# Antibody mutations at the interface with a Rap1a immunity protein domain

The target was a Rap1a immunity protein domain-containing protein from Terriglobia.

Target sequence: MRHLPRLLMLVTIVSCPAAEQMKVGDLYKMCTSSNQIDKTACSFYVLGVFEGAGLGAGAVRDKSGTFRELKDKPFCVPEGLSSAAMELVVKMKMGEDLAVYPQDREMPAVSFVIGVIVHEFPCQKAN

Starting antibody Fv: VH: EVQLQQSGAEIVRSGASVKLSCAASGFTYDDLYIHWVKQRPEQGLEWIGWIDIDSGNTAYAPKFQGKATMTADTSSNTAYLQLSRLTSEDTAVYFCNGLGAADDGEPLNYWGQGTTLTVSS VL: DVLMTQTPLSLPVSLGDQASISCRSSQSLVYFFGYTLLEWYLQKPGQSPKLLIYKASFRYSGVPDRFSGSGSGTDFTLKISRVEAEDLGVYYCFQVLSGNLTFGGGTKLEIK

The two are predicted to dock like this:
């Protein structure tokens, strides 16, 4: 998308909170830290991404402005799966990826976490 | 110049243990992963596991659980592979493979020269 | 575990020929963002393995453009457009999707 004049872009660069997104490397360090505050932050980050992605799928507006669910859900969580088990899957997949592609430490953590969830919890197809 | 220097050839009696080393030099970043790979005579490659030099975190292939122990010394950028209760099945060349990323995000993949281990009866 | 099967086991060629080496995985290696977590290595006699291709189709730094990787899902191909003497050796595919990383059995590229 082409932005407005350069003055507006300079203001956006200085104050844009999106440029400070959590990176995979930072999230992984929190998830593997011995510090309890870091461990708790990891848990809530993963849970927040999971809940936000699920809620977003149910809060889509059509052209008339009416709320509707996405027909094709991005993921389906097995009944009874704990948030702790989901966090372990995400943590394990981050470690596995960084061990082969260390450059992925610079990837946005939210993108990685969503990718793992969608890949590991696919919806069952009809038939 | 980036190099992975492995320790020299070993001849060890069956039942003993051995500790192989892989010293990294010329690396200018802090996210170095060392993978260990086994190759028996006239055979293919087997992945043993990886270790993160900085944290000491590891993962092992199931068949090497209890056989192999990986450690690292962060201050010298050296990874170690210890093999226990050696048998003739452990006679092989052992390679270390160093994985990292440059400051510009380019992948780095370097190999040590290999260490030959011979287990005598 | 992900089983990796390479064919052929031996591939005799004349210099200048095109060569094609196949690798099949027991499960899909496609991950999120469309990444395919498959690598190709060459091991020349008496040497350590060298990375050729990562993520199924990306050439590692310094690898000649006569090498190309392709494939999706479970079927992968390494092509060499014009074989040179320095290309002789054993080629391995390697999957990096699972936590238990696995090599294929190898394909020996050799002179007819």
């Amino acid at each position: 998308m082409r932005h407005l004049p350069r003055l507006l872009m300079l203001v956006t660069i200085v104050s844009c909170p999106a440029a400070e997104q959590m990176k995979v490397g930072d999230l992984y360090k929190m998830c593997t830290s011995s510090n309890q505050i870091d461990k708790t932050a990891c848990s809530f980050y993963v849970l927040g991404v999971f809940e936000g992605a699920g809620l977003g799928a149910g809060a889509v507006r059509d052209k008339s402005g009416t709320f509707r669910e996405l027909k094709d859900k991005p993921f389906c969580v097995p009944e009874g799966l704990s948030s702790a088990a989901m966090e372990l899957v995400v943590k394990m997949k981050m470690g596995e990826d960084l061990a082969v592609y260390p450059q992925d430490r610079e990837m946005p953590a939210v993108s990685f976490v969503i990718g793992v969830i969608v890949h590991e919890f696919p919806c069952q197809k009809a038939n | 110049e980036v190099q992975l220097q492995q320790s020299g050839a070993e001849i060890v009696r069956s039942g003993a243990s051995v500790k192989l080393s892989c010293a990294a030099s010329g690396f200018t970043y802090d996210d170095l992963y060392i993978h260990w790979v086994k190759q028996r005579p006239e055979q293919g490659l087997e992945w043993i596991g990886w270790i993160d030099i900085d944290s000491g975190n590891t993962a092992y292939a199931p068949k090497f659980q209890g056989k192999a122990t990986m450690t690292a010394d962060t201050s010298s950028n050296t990874a170690y592979l210890q093999l226990s209760r050696l048998t003739s099945e452990d006679t092989a060349v052992y390679f270390c493979n160093g994985l990292g990323a440059a400051d510009d995000g380019e992948p780095l993949n370097y190999w040590g020269q290999g260490t030959t281990l011979t287990v005598s009866s | 575990d992900v089983l990796m099967t390479q064919t052929p086991l031996s591939l005799p060629v004349s210099l200048g020929d095109q060569a094609s080496i196949s690798c099949r995985s027991s499960q899909s290696l496609v991950y999120f963002f469309g990444y395919t977590l498959l690598e190709w290595y060459l091991q020349k006699p008496g040497q350590s393995p060298k990375l050729l291709i990562y993520k199924a189709s990306f050439r590692y730094s310094g690898v000649p453009d006569r090498f190309s990787g392709s494939g999706s899902g479970t079927d992968f191909t390494l092509k060499i457009s014009r074989v040179e003497a320095e290309d002789l050796g054993v080629y391995y595919c390697f999957q990096v999707l699972s936590g238990n990383l696995t090599f294929g059995g190898g394909t020996k590229l050799e002179i007819k």

All structures and binding outcomes described here were predictions, unsupported by experimental measurement.

## CDR-H3 and CDR-H1

The first mutant combined H:G105Y with L:K55F, and its predicted affinity decreased. (H: and L: mark the heavy and light chains, target residues have no prefix, and each chain is numbered sequentially.) The glycine had only grazed Q103, whereas the tyrosine reached P5. The phenylalanine kept the lysine's contact with Y101 and added R6, but the hydrogen bond from L:E39 to Y101 disappeared. That loss may have outweighed the new contacts.

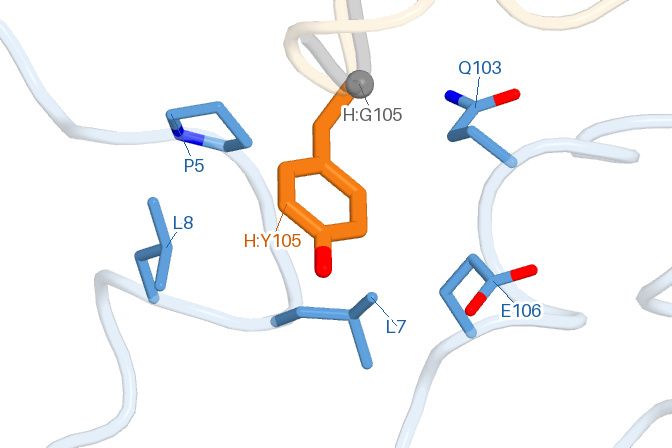
H:G105Y near target P5, L7, L8, Q103 and E106, with the old binder overlaid on the new pose (old side chain gray, new orange, target blue). Only one of the repeated predictions is pictured each time, with dashes for its possible hydrogen bonds; the text goes by what most predictions agree on, which may be fewer bonds.

Predicted binding was also reduced by H:Y33M with H:G105V. The tyrosine had rested against L98, A99 and P102, of which methionine retained only A99, while the valine stayed marginal to Q103. H:P107 gained contact with Y101, and L:Y31 lost H119. Removing the broad aromatic surface was a plausible cause, although neither mutation was tested alone.

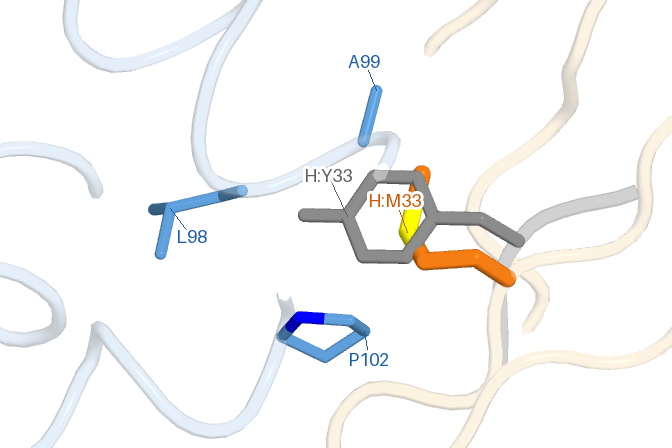
H:Y33M beside target L98, A99 and P102.

Pairing H:L99F with H:G105R decreased predicted affinity. Phenylalanine met V100 and P102 as leucine had, and arginine hardly engaged Q103. Contacts even appeared elsewhere, with A99, G95 and T32, so the contacts did not explain the decline. All three mutants had replaced H:G105, suggesting, without proving, that the loop benefited from glycine's backbone freedom.

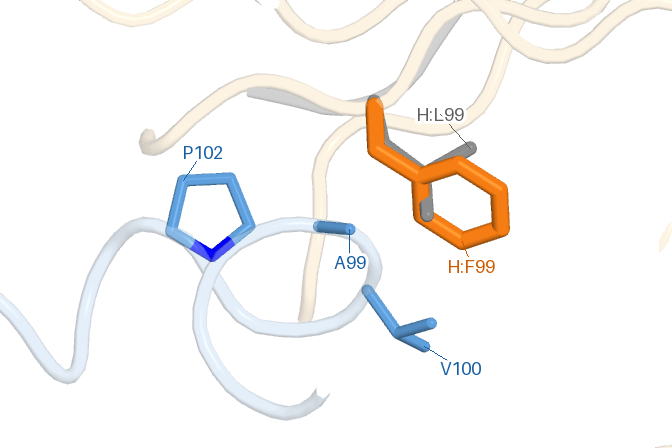
H:L99F beside target A99, V100 and P102.

With H:D31W and H:Y33Q, predicted binding was greatly reduced. Tryptophan lay against L98 and R105 but could not reproduce the aspartate's salt bridge to R105. Glutamine still reached L98, A99 and P102, though it offered a polar amide to this nonpolar patch. Contact with H119 passed from L:Y31 to L:F32. The lost charge pair, the lost ring or both could have been responsible.

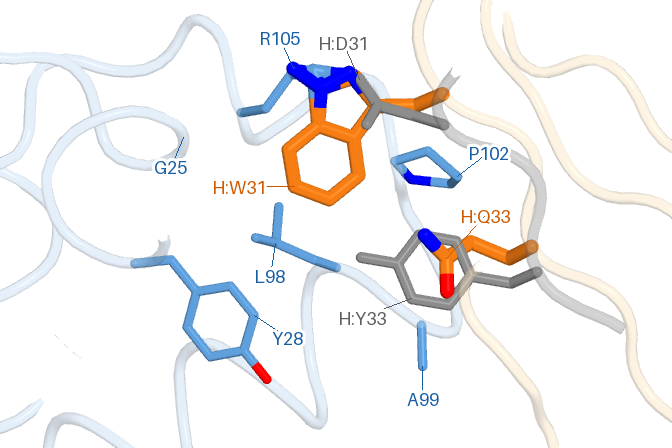
H:Y33Q and H:D31W with target residues including L98, A99, P102 and R105.

H:P107A left predicted binding essentially unchanged. Both proline and alanine only brushed Q103, so the proline ring seemed to contribute little. The starting design remained the baseline.

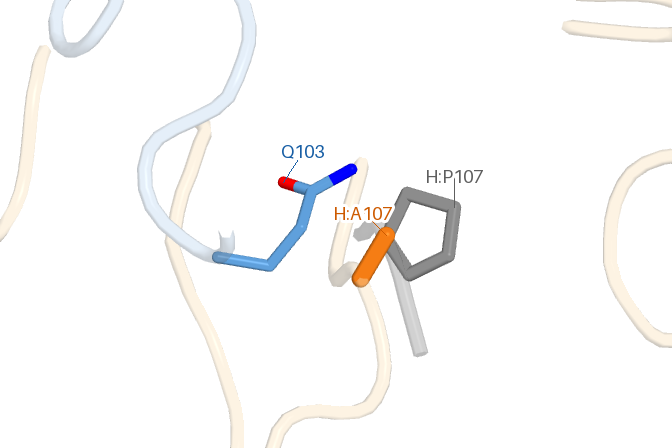
H:P107A near target Q103.

H:L99V increased predicted affinity and became the baseline. Valine preserved the contacts with V100 and P102, while H:A101 gained P102, L:Y31 formed a hydrogen bond to E120, and L:Y35 met M107. The benefit may therefore have come from the surrounding loops settling differently against the target.

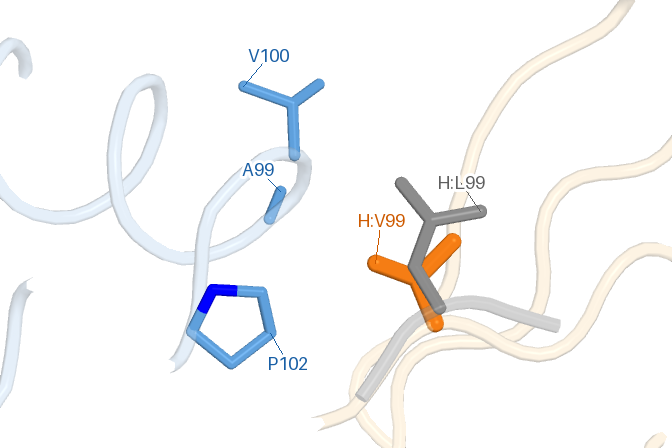
H:L99V beside target A99, V100 and P102.

On this background, H:V99R with H:P107N improved predicted binding again. Arginine, which combines an aliphatic stem with a polar tip, kept V100 and P102 and added a hydrogen bond to the V100 backbone. Asparagine went beyond proline's glancing contact, lying against Y101 and Q103 and bonding to the Q103 backbone. The backbones of H:A102 and H:E106 also bonded to Q103. This network apparently outweighed the loss of L:Y31's interactions with K93 and E120 and of L:Y35's with M107. Both mutations entered the baseline, their separate contributions unresolved.

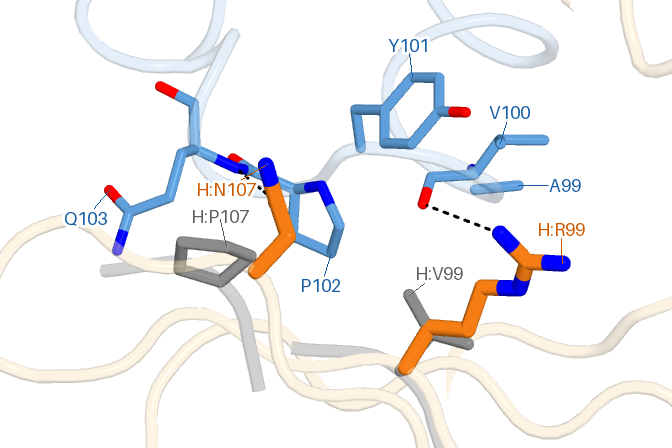
H:V99R and H:P107N along target residues A99 to Q103.

## The interface rim and CDR-L1

The combination of H:D30E and L:S98N had no appreciable effect on predicted affinity. The aspartate had formed a salt bridge to R105, whereas the longer glutamate found no stable partner. Asparagine, like serine, merely skirted E96. This salt bridge seemed dispensable, perhaps because H:D31 also paired with R105.

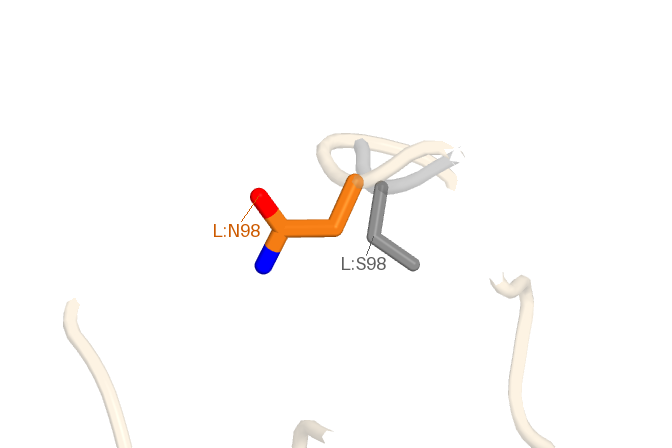
L:S98N, with no target residue close enough to be drawn.

Predicted binding was about the same after L:Y35L. The tyrosine had no persistent target contact in this baseline, and leucine made none either. A new hydrogen bond between the H:G105 backbone and Q103 brought no evident benefit.

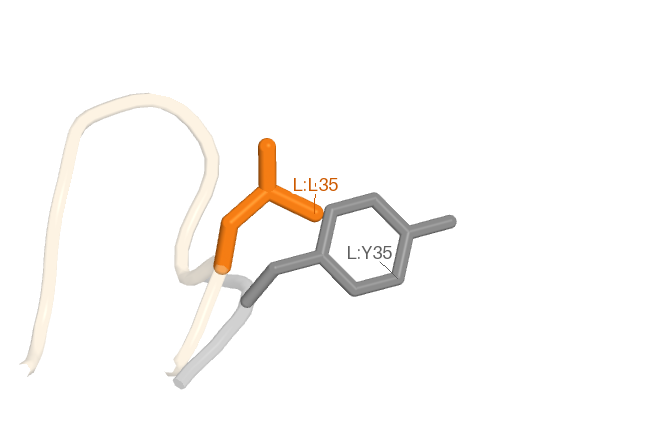
L:Y35L, with no target residue within drawing range.

The mutant carrying H:N57R and H:A101T showed little change in predicted affinity. Asparagine had sat at the edge of Y28 and T32, whereas arginine lay against T32 and bonded to its backbone. Threonine exchanged alanine's contacts with P102 and Q103 for a hydrogen bond to R105. Elsewhere, H:D31 gained P102 and L:Y31 recovered K93 and E120, but packing of H:H35 with A99 and H:W50 with G95 was lost, as was the H:A102 bond to Q103. Gains and losses may have cancelled.

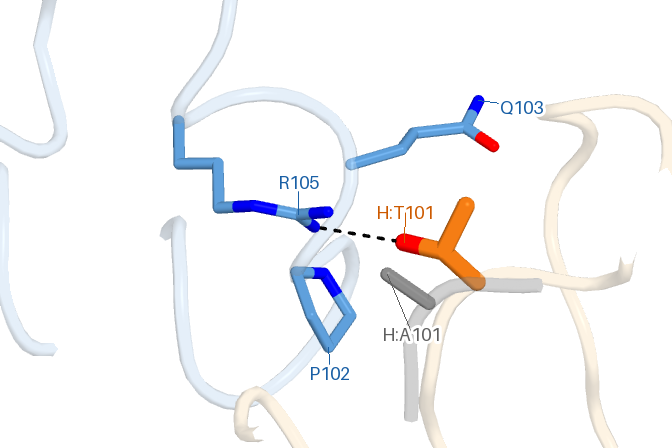
H:A101T beside target P102, Q103 and R105.

L:L37M left predicted binding effectively unchanged. Methionine settled against Y101, which leucine had scarcely reached in the baseline. Other binder residues already surrounded that ring, so further contact probably added little.

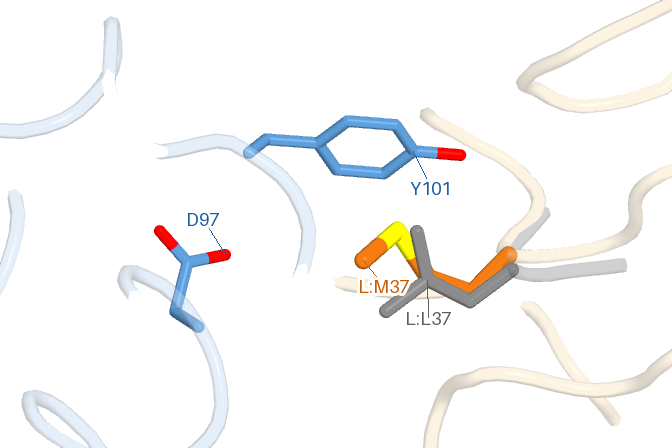
L:L37M near target D97 and Y101.

Predicted affinity also held roughly steady with L:F32I. Phenylalanine had covered F112, G115 and V116; isoleucine kept the first two and traded V116 for H119. This helical surface appeared to accept either an aromatic or an aliphatic side chain. None of the mutations in this section was carried forward.

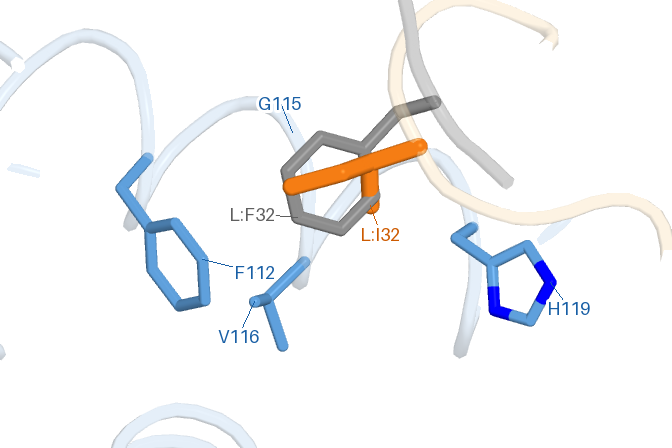
L:F32I against target F112, G115, V116 and H119.

## CDR-H2 and the CDR3 loops

The single mutation H:N57L increased predicted affinity. Where asparagine had only skimmed Y28 and T32, leucine nestled against Y28 and M92. In addition, H:D52 now touched Y28 and hydrogen-bonded to it, and H:W50 reached E96. A nonpolar side chain probably suited the aromatic ring and methionine here, whereas the earlier arginine had engaged T32 instead. This mutant became the baseline.

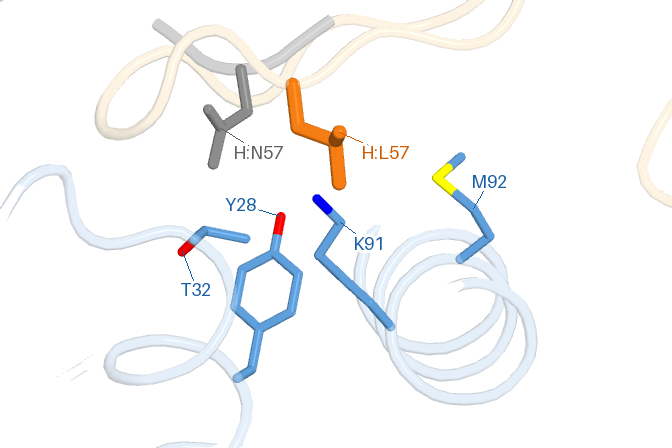
H:N57L among target Y28, T32, K91 and M92.

Introducing H:D30E with H:N107D left predicted binding much as it was. Either acid at H:30 made only fleeting contact with K29. Aspartate at H:107 retained the asparagine's contacts with Y101 and Q103, including the backbone hydrogen bond, and added P102. A short polar side chain thus seemed adequate with or without a charge, and the baseline was kept.

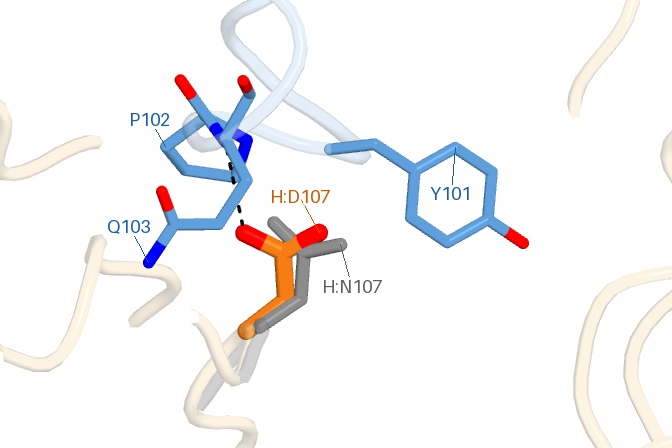
H:N107D beside target Y101, P102 and Q103.

When H:D52S was combined with L:G99F, predicted affinity decreased. Serine lost both the aspartate's contact with Y28 and its hydrogen bond, while phenylalanine, like glycine, hardly reached E96. H:W50 lost G95 and E96, and H:L57 exchanged M92 for T32. These changes pointed to a loosening of CDR-H2, although an effect of the bulky light-chain substitution could not be excluded. Neither mutation was retained.

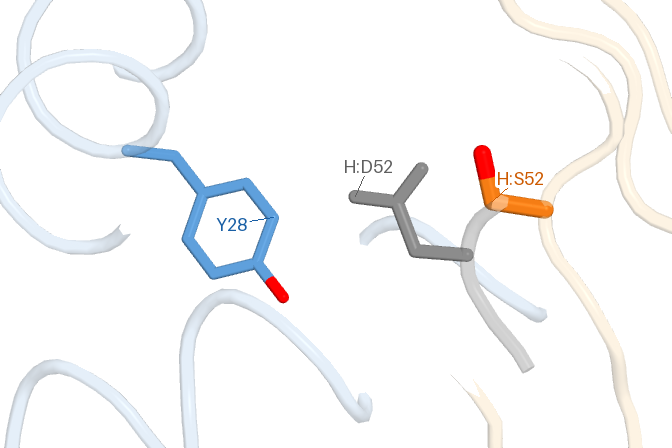
H:D52S near target Y28.

After L:L101A, predicted binding was practically unchanged. Leucine had only grazed V100 and alanine made no lasting contact, consistent with a minor role for this side chain. The baseline stood.

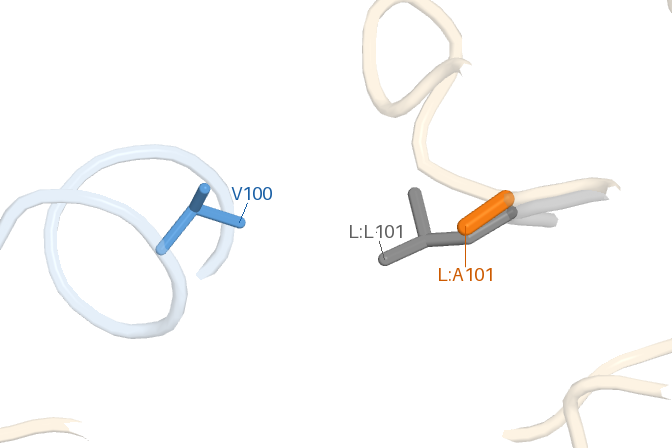
L:L101A near target V100.

## The assembled interface

The best design differed from the start by H:N57L, H:L99R (reached through valine) and H:P107N. Its predicted binding was greatly improved, and its interface was modelled with confidence.

Final sequence: VH: EVQLQQSGAEIVRSGASVKLSCAASGFTYDDLYIHWVKQRPEQGLEWIGWIDIDSGLTAYAPKFQGKATMTADTSSNTAYLQLSRLTSEDTAVYFCNGRGAADDGENLNYWGQGTTLTVSS VL: DVLMTQTPLSLPVSLGDQASISCRSSQSLVYFFGYTLLEWYLQKPGQSPKLLIYKASFRYSGVPDRFSGSGSGTDFTLKISRVEAEDLGVYYCFQVLSGNLTFGGGTKLEIK

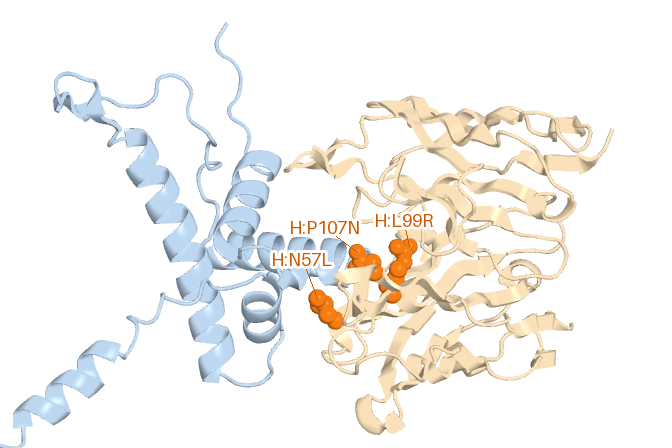
The final complex, with the target pale blue, the binder pale orange and side chains that differ from the start as orange spheres.

The predictions favored a binder that enclosed the target segment from L98 to R105 with both nonpolar contacts and hydrogen bonds. In CDR-H3, this meant arginine at H:99 together with asparagine or aspartate at H:107, bonding to the backbone of V100 and Q103. In CDR-H2, they favored leucine at H:57 against Y28 and M92, probably supported by aspartate at H:52. Acidic H:D31 opposite R105 and aromatic H:Y33 over L98, A99 and P102 appeared worth preserving. So did the L:E39 hydrogen bond to Y101 and a hydrophobic residue at L:32 facing F112 and G115.

The predictions disfavored mutants that replaced H:G105 with larger residues, removed the H:Y33 ring or the H:D31 charge, or shortened H:D52, although each of these cautions rested on paired mutations. Changes at H:30, L:35, L:37, L:98 and L:101 offered no clear gain in predicted affinity.